Designing a minibinder against a copper amine oxidase N-terminal domain-containing protein

The starting design is a 90-residue minibinder that lays a helix along its target, with strands and loops adding contacts beside it. The target is a copper amine oxidase N-terminal domain-containing protein from Alkaliphilus, possibly just one domain of it.

Target: MLKKLTVSILTFILLAYSSLSWGATLFEEITVYYNNIQVRFQDESLTLDEEPFMYNERIYLPIRAISEGLGYQIDYDEHTHTVTISDKTALEKLPAANPLEGEAFVYGEIRKIDFEKKLIEIEQHIENNSREVFEGLSPIDDAVFLLKRNAHHFNISFEDLKVGDVVGIILTKENEIRGMIVD

Starting design: GYDFEYEKVGENKYKARLDYERLDGNKVRIEADIEEFEEELDYDITIITLGDVSEESVEQIIDNLRKILAVWGDFVKKKPIIEVEIVRLN

Predicted structure:
């Protein structure tokens, strides 16, 4: 009698666990451990937007911050659930600026963006008590847009710009954007 | 600084100047003596203030110039080396 009951209870428990395992959702909660983990590349600490953690005795790192800290571009396609890590920046292809040939440099904050017309307004100031506004700036067809992080440059597009971004801009003689760095 | 006035004064030497009037009516001139090397641009900057310009405003100008010249260095493919001097006028 006791052996039959014990076997029945164990069998029920095993079946219950099997049913739970088969009905598991795509989401689960995990317990992670934080211990002020820092990441260094050669002689320098990488800037991380999220603290690394341990899970199952392994260290998990924010892949975007690591890849960008090593000078790679990283993109995520939500439709394919694919992370792509790629080499390089168009900065090397951007011709060096030359102010003696009529090119201008603007450094300021984006105040307005018209994504349909591809127009931006930049507020430039060196201090709080001086301001200059540049309106109606538009890119040439092959304008280079870059994000600067951790002394590396990453390709971005006009559509990645946001109001409040601090940018440096090279203008052609015709006052069109040929290069931009989000600082 | 929108666009500094630039003048070539030697083979690898330039002068740049920006003048502006502050919102309070005081004036600022930023002058740069620039020496170009293969991988560096050496800036000797003089900030000249006319009128009552606070030390906080001057420090903000210096901080912003360093950021501006760092990004400019990316576009011209040279590292900025920056020294700054302040001259205050009545």
């Amino acid at each position: 009698m006791l052996k039959k009951l014990t076997v029945s209870i164990l069998t029920f428990i095993l079946l219950a666990y099997s049913s739970l395992s088969w009905g598991a959702t795509l989401f689960e909660e995990i317990t992670v451990y934080y211990n002020n983990i820092q990441v260094r590349f050669q002689d320098e600490s990488l800037t991380l937007d999220e603290e690394p953690f341990m899970y199952n005795e392994r260290i998990y790192l924010p892949i975007r911050a690591i890849s960008e800290g090593l000078g790679y571009q990283i993109d995520y396609d939500e439709h394919t659930h694919t992370v792509t890590i790629s080499d390089k920046t168009a900065l090397e292809k951007l011709p060096a600026a030359n102010p003696l040939e009529g090119e201008a440099f603007v450094y300021g904050e984006i105040r307005k963006i018209d994504f349909e017309k591809k127009l931006i307004e930049i507020e430039q100031h060196i201090e709080n008590n001086s301001r200059e506004v540049f309106e109606g700036l538009s890119p040439i067809d092959d304008a280079v847009f870059l994000l600067k992080r951790n002394a590396h440059h990453f390709n971005i597009s006009f559509e990645d710009l946001k109001v409040g971004d601090v940018v440096g801009i090279i203008l052609t003689k015709e006052n069109e954007i040929r290069g931009m760095i989000v600082d | 600084g929108y666009d500094f006035e630039y003048e070539k004064v030697g083979e690898n030497k330039y002068k740049a100047r920006l003048d502006y009037e502050r919102l309070d009516g005081n004036k600022v001139r930023i002058e740069a003596d620039i020496e170009e090397f293969e991988e560096e641009l050496d800036y000797d900057i003089t900030i000249i203030t006319l009128g009552d310009v606070s030390e906080e405003s001057v420090e903000q100008i210096i901080d912003n110039l360093r950021k501006i010249l760092a990004v400019w260095g990316d576009f011209v493919k040279k590292k900025p080396i920056i020294e700054v001097e302040i001259v205050r006028l009545n």

On the binder's helix, I68, V71, W72 and F75 face a largely hydrophobic target surface including F105, Y107, I170 and I181. The binder's Y20, R22, Q60 and N64 meet the target loop from I126 to S130. All structures and effects here come from a prediction model, and real binding may differ. Each step makes replacements in the binder and is compared with the working design, the best so far.

Step 1. What does I61W+D74M+K77H do? I61 touches target I126 and E127, D74 bonds to target K148 and H153, and K77 hydrogen-bonds to the target backbone at L91 and L94.

Prediction: A large loss. M74 and H77 give up those polar bonds, and W61 loses target I126. Any of the three could be responsible.

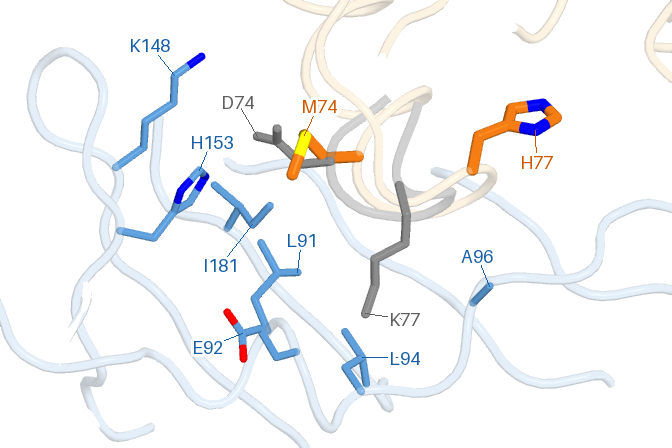
D74M and K77H near target L91, L94, K148 and H153, with old side chains gray, new ones orange and target residues blue. Throughout, dashed lines are the polar contacts of just the one model drawn; some don't hold up in repeat predictions, and the text doesn't count them.

Step 2. How does L23V+A70L fare? L23 shares a backbone hydrogen bond with target N129, while A70 only grazes target K148.

Prediction: The rank is about the same. Valine keeps the bond, which needs no particular side chain, and L70 stays peripheral.

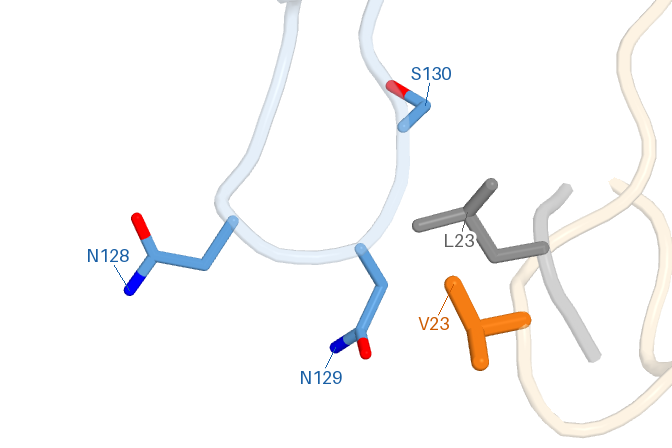
L23V beside target N128, N129 and S130.

Step 3. What about R22Y+K77E? R22 forms a salt bridge with target E127, and K77 bonds to the target backbone.

Prediction: This ranks far lower. Y22 still hydrogen-bonds to target E127, but binder Y20 and L23 lose their bonds. E77 scarcely reaches the target, probably because a carboxylate cannot donate hydrogen bonds to backbone carbonyls.

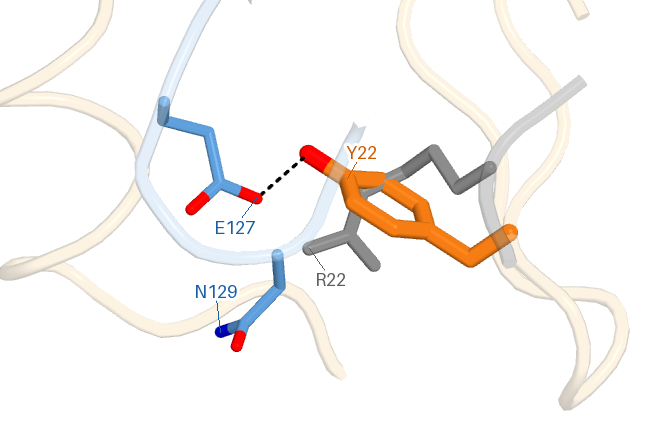
R22Y with target E127 and N129.

Step 4. What follows from Y2M+F75E? Y2 rests against target F134. F75 sits in a target pocket lined by L94, F105, I170, I181 and their neighbors.

Prediction: The pair is expected to hurt greatly. M2 finds target Q124 and I126, but E75 abandons most of the pocket. A charge probably suits those nonpolar walls poorly.

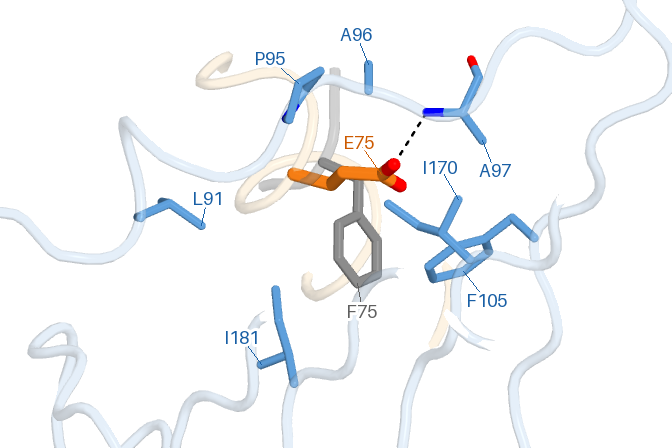
F75E near target A96, A97, F105, I170 and I181.

Step 5. Where does V71I+W72F land? V71 touches target F105, Y107, I181 and D183, and W72 touches target A97, P99, F105 and I170.

Prediction: It is superior by the score and becomes the working design. I71 keeps the same partners, F72 retains target P99 and F105, and binder Y2 gains contacts along the target loop. A longer aliphatic chain beside a smaller ring may fit better, though neither is tested alone.

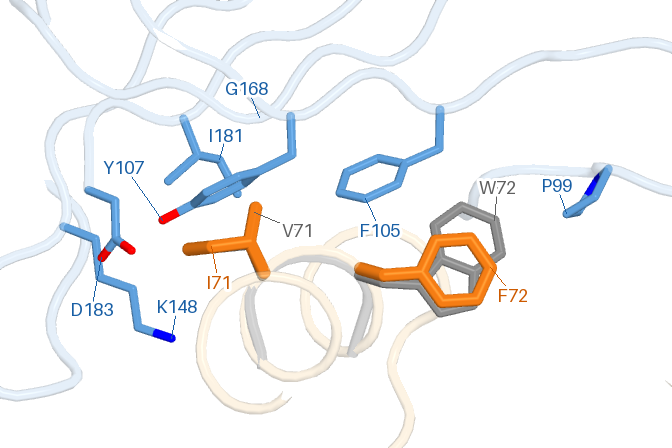
V71I and W72F against target P99, F105, Y107 and I181.

Step 6. What happens with N64G+F75Y? N64 bonds to the backbone of target I126, and F75 occupies the pocket.

Prediction: The predicted effect is negative. G64 loses the bond, and glycine tends to loosen helices. Y75 gains hydrogen bonds to the backbone of target G168, G179 and M180 but loses the one to A97. Either replacement may be costly.

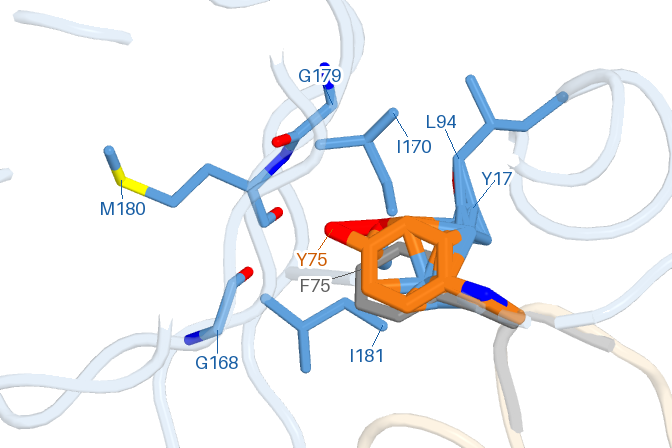
F75Y near target G168, G179 and M180, with the old binder laid onto the new pose.

Step 7. And G1K+L23Y? G1 brushes target E132, while L23 lies against target N129.

Prediction: Little changes. K1 remains marginal. Y23 keeps the backbone bond and reaches target S130 and R131, so extra contacts need not raise the rank.

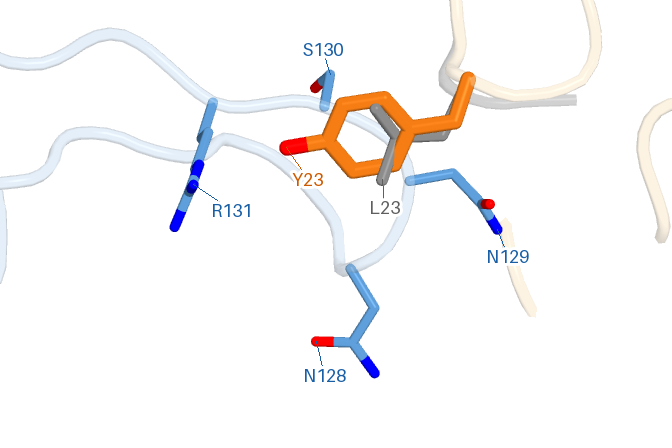
L23Y beside target N129, S130 and R131.

Step 8. How does R22M+D74E+K77R compare? R22 pairs with target E127, D74 with target K148 and H153, and K77 with the backbone of target L91 and L94.

Prediction: It ranks about level. E74 and R77 preserve their predecessors' charges and bonds. M22 gives up the salt bridge, which suggests that bridge is dispensable.

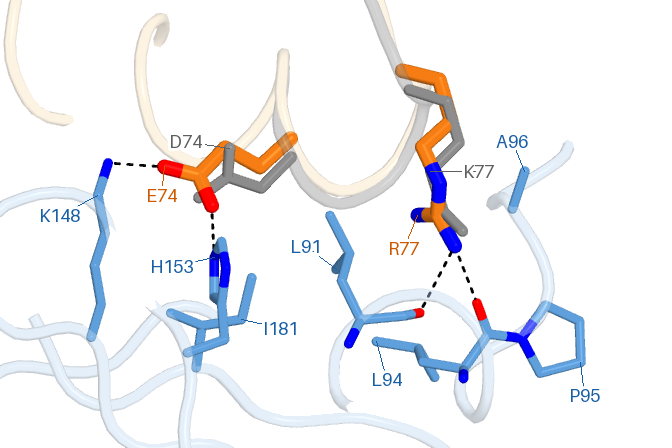
K77R and D74E with target L91, L94, K148 and H153.

Step 9. What comes of Y6K+R22K+K77T? Y6 touches target P99 and L100, R22 pairs with target E127, and K77 reaches target L91, L94 and A96.

Prediction: This is inferior by the score. K22 keeps the salt bridge, but K6 and T77 hardly meet the target. Lost ring packing and threonine's short reach are plausible causes.

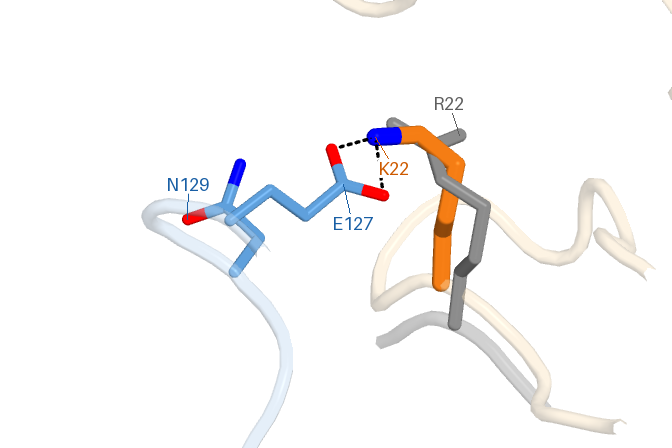
R22K with target E127 and N129.

Step 10. What does R22H+L23E do? Both old residues touch target N129, and R22 also pairs with target E127.

Prediction: No clear gain or loss. H22 hydrogen-bonds to target E127, while E23 loses the backbone bond to target N129. This edge of the interface appears tolerant.

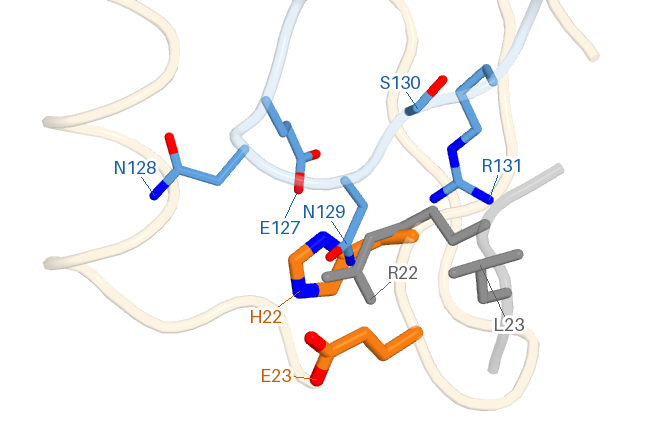
R22H and L23E along target E127 to R131.

Step 11. What about F72A+D74V+F75Y? F72 covers target P99 and F105, D74 bonds to target K148 and H153, and F75 fills the pocket.

Prediction: The set ranks far lower. A72 loses target P99, V74 cannot make the polar bonds, and Y75 brings a hydroxyl into the pocket. The costs may add up.

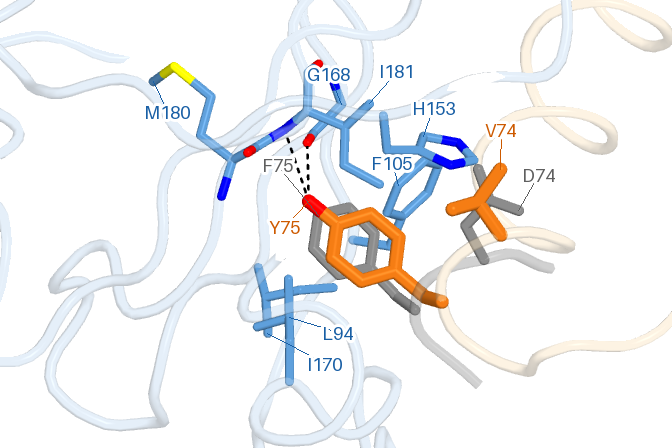
F75Y and D74V near target F105, H153, I170 and I181.

Step 12. How does Y2M+D3Y+I68R fare? Y2 now lies along the target between Q124 and E132, D3 has no steady partner, and I68 touches target F105 and Y107.

Prediction: A gain, and all three are carried forward. M2 makes backbone hydrogen bonds to target Q124 and E132, and Y3 settles against target A104 and F134. R68 keeps target Y107 and bonds to Q124, as suits a long chain with a polar tip. Their separate shares are unknown.

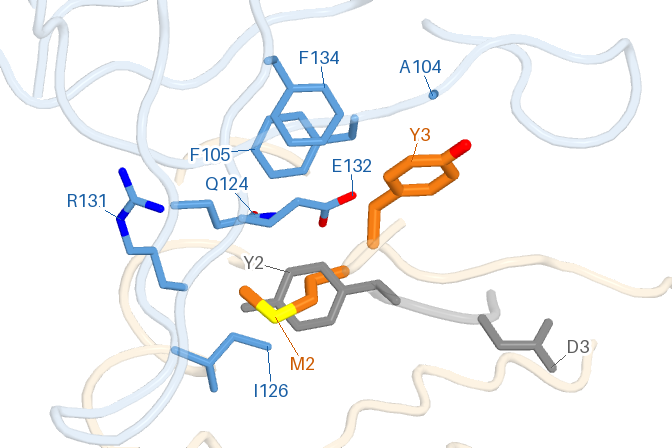
Y2M and D3Y near target A104, Q124, E132 and F134, with the old binder laid onto the new pose.

Step 13. What follows from Y6V+F75Y? Y6 rests on target P99, and F75 sits in the pocket.

Prediction: The predicted effect is strongly negative. V6 nearly loses touch, while Y75 trades the bond to target A97 for others to the pocket's backbone. Every step containing F75Y has ranked lower, hinting that the hydroxyl fits badly, though other replacements always accompany it.

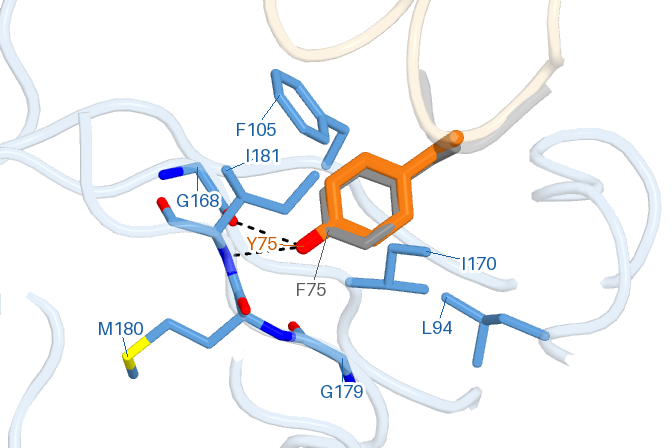
F75Y among target F105, G168, G179, M180 and I181.

Step 14. Where does Q60V+R68Y land? Q60 touches target E127 and hydrogen-bonds to the backbone of target N128. R68 bonds to target Q124.

Prediction: Together they are expected to hurt. Y68 meets target F105 and Y107, but the bonds to target Q124 and N128 disappear, which may explain the drop.

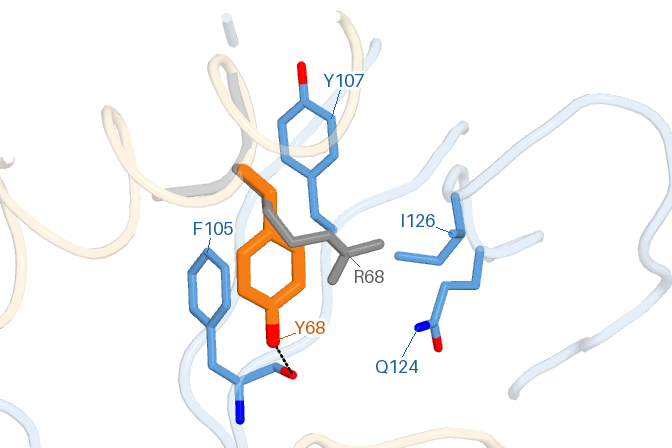
R68Y near target F105, Y107 and Q124.

Step 15. And E7W+Q60H+R68K? E7 skims target L100, Q60 spans target E127 and N128, and R68 spans target Y107 and Q124.

Prediction: This ranks lower. W7 adds little, and H60 bonds to target N128 but leaves E127. K68 misses target Q124, suggesting that positive charge alone does not substitute for arginine.

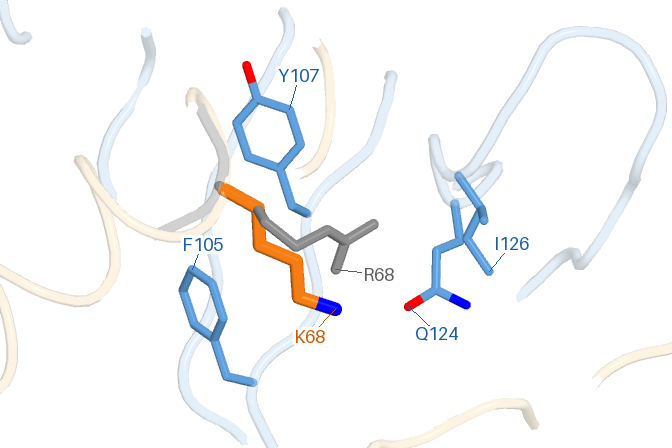
R68K near target F105, Y107 and Q124.

Step 16. What happens with Q60R+D74N? Q60 contacts target E127 and N128, and D74 bonds to target K148 and H153.

Prediction: The result is a loss. R60 misses the backbone bond to target N128, and neutral N74 loses both polar partners. The acid probably matters, since only glutamate has preserved those bonds.

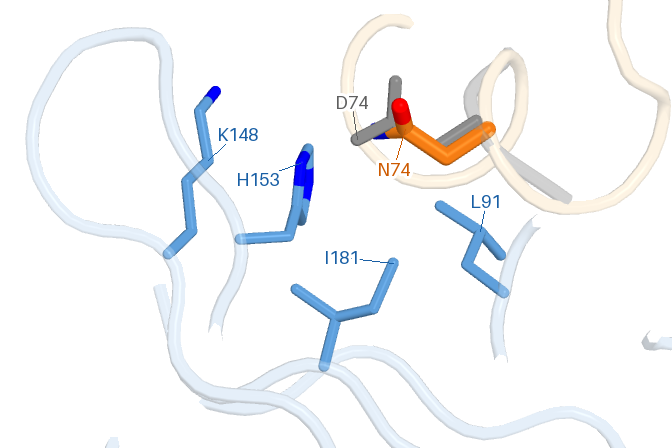
D74N near target L91, K148, H153 and I181.

Step 17. How does M2F+V76I compare? M2 nestles among target Q124, I126, S130, R131 and E132, and V76 touches target A97.

Prediction: It is inferior by the score. I76 keeps its partner, while F2 loses target S130 and the bond to Q124. Flexible methionine may follow this surface better, but the pair leaves the cause uncertain.

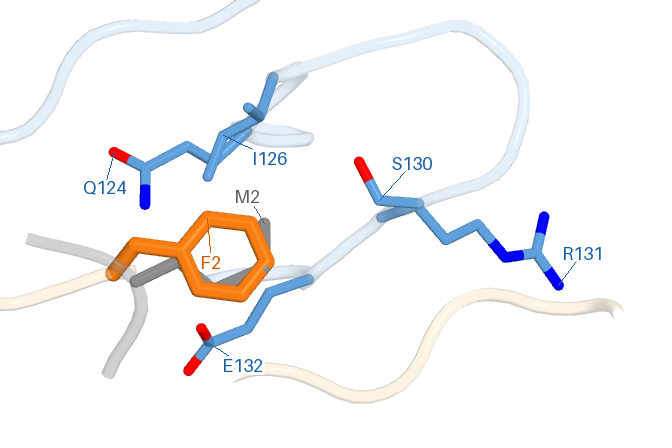
M2F among target Q124, I126, S130, R131 and E132.

The best design overall comes from step 12. It carries Y2M+D3Y+I68R+V71I+W72F and ranks far above the start, with a confidently predicted interface.

Final design: GMYFEYEKVGENKYKARLDYERLDGNKVRIEADIEEFEEELDYDITIITLGDVSEESVEQIIDNLRKRLAIFGDFVKKKPIIEVEIVRLN

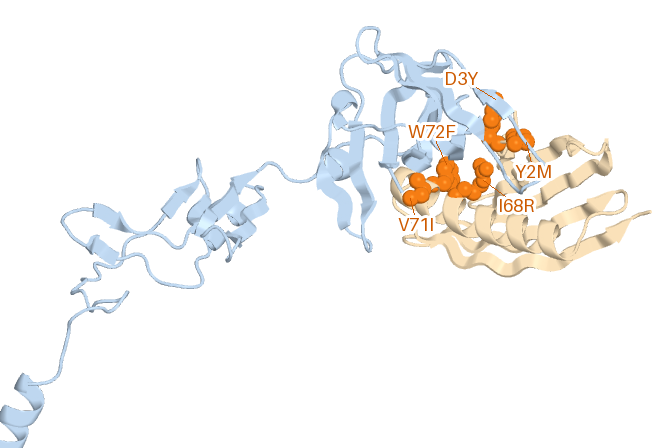
The final complex, with the target pale blue, the binder pale orange and side chains that differ from the start as orange spheres.

What does this target want? The predictions favor a hydrophobic center, with binder F75 in the pocket and I71 and F72 against target F105. Around it they favor an acid at binder position 74 for target K148 and H153, and lysine or arginine at 77 for the backbone of target L91 and L94.

Along the target loop, they favor keeping binder Q60 and N64 as hydrogen-bond partners, with R68 reaching target Q124. Near the binder's N terminus, they favor flexible M2, aromatic Y3 against target F134 and Y6 against target P99. Binder positions 22 and 23 accept several side chains.

The changes to avoid, all inferred from combined replacements, are a charge or hydroxyl at binder position 75, a neutral residue at 74, a short or acidic one at 77, and the loss of the rings at 6 and 72.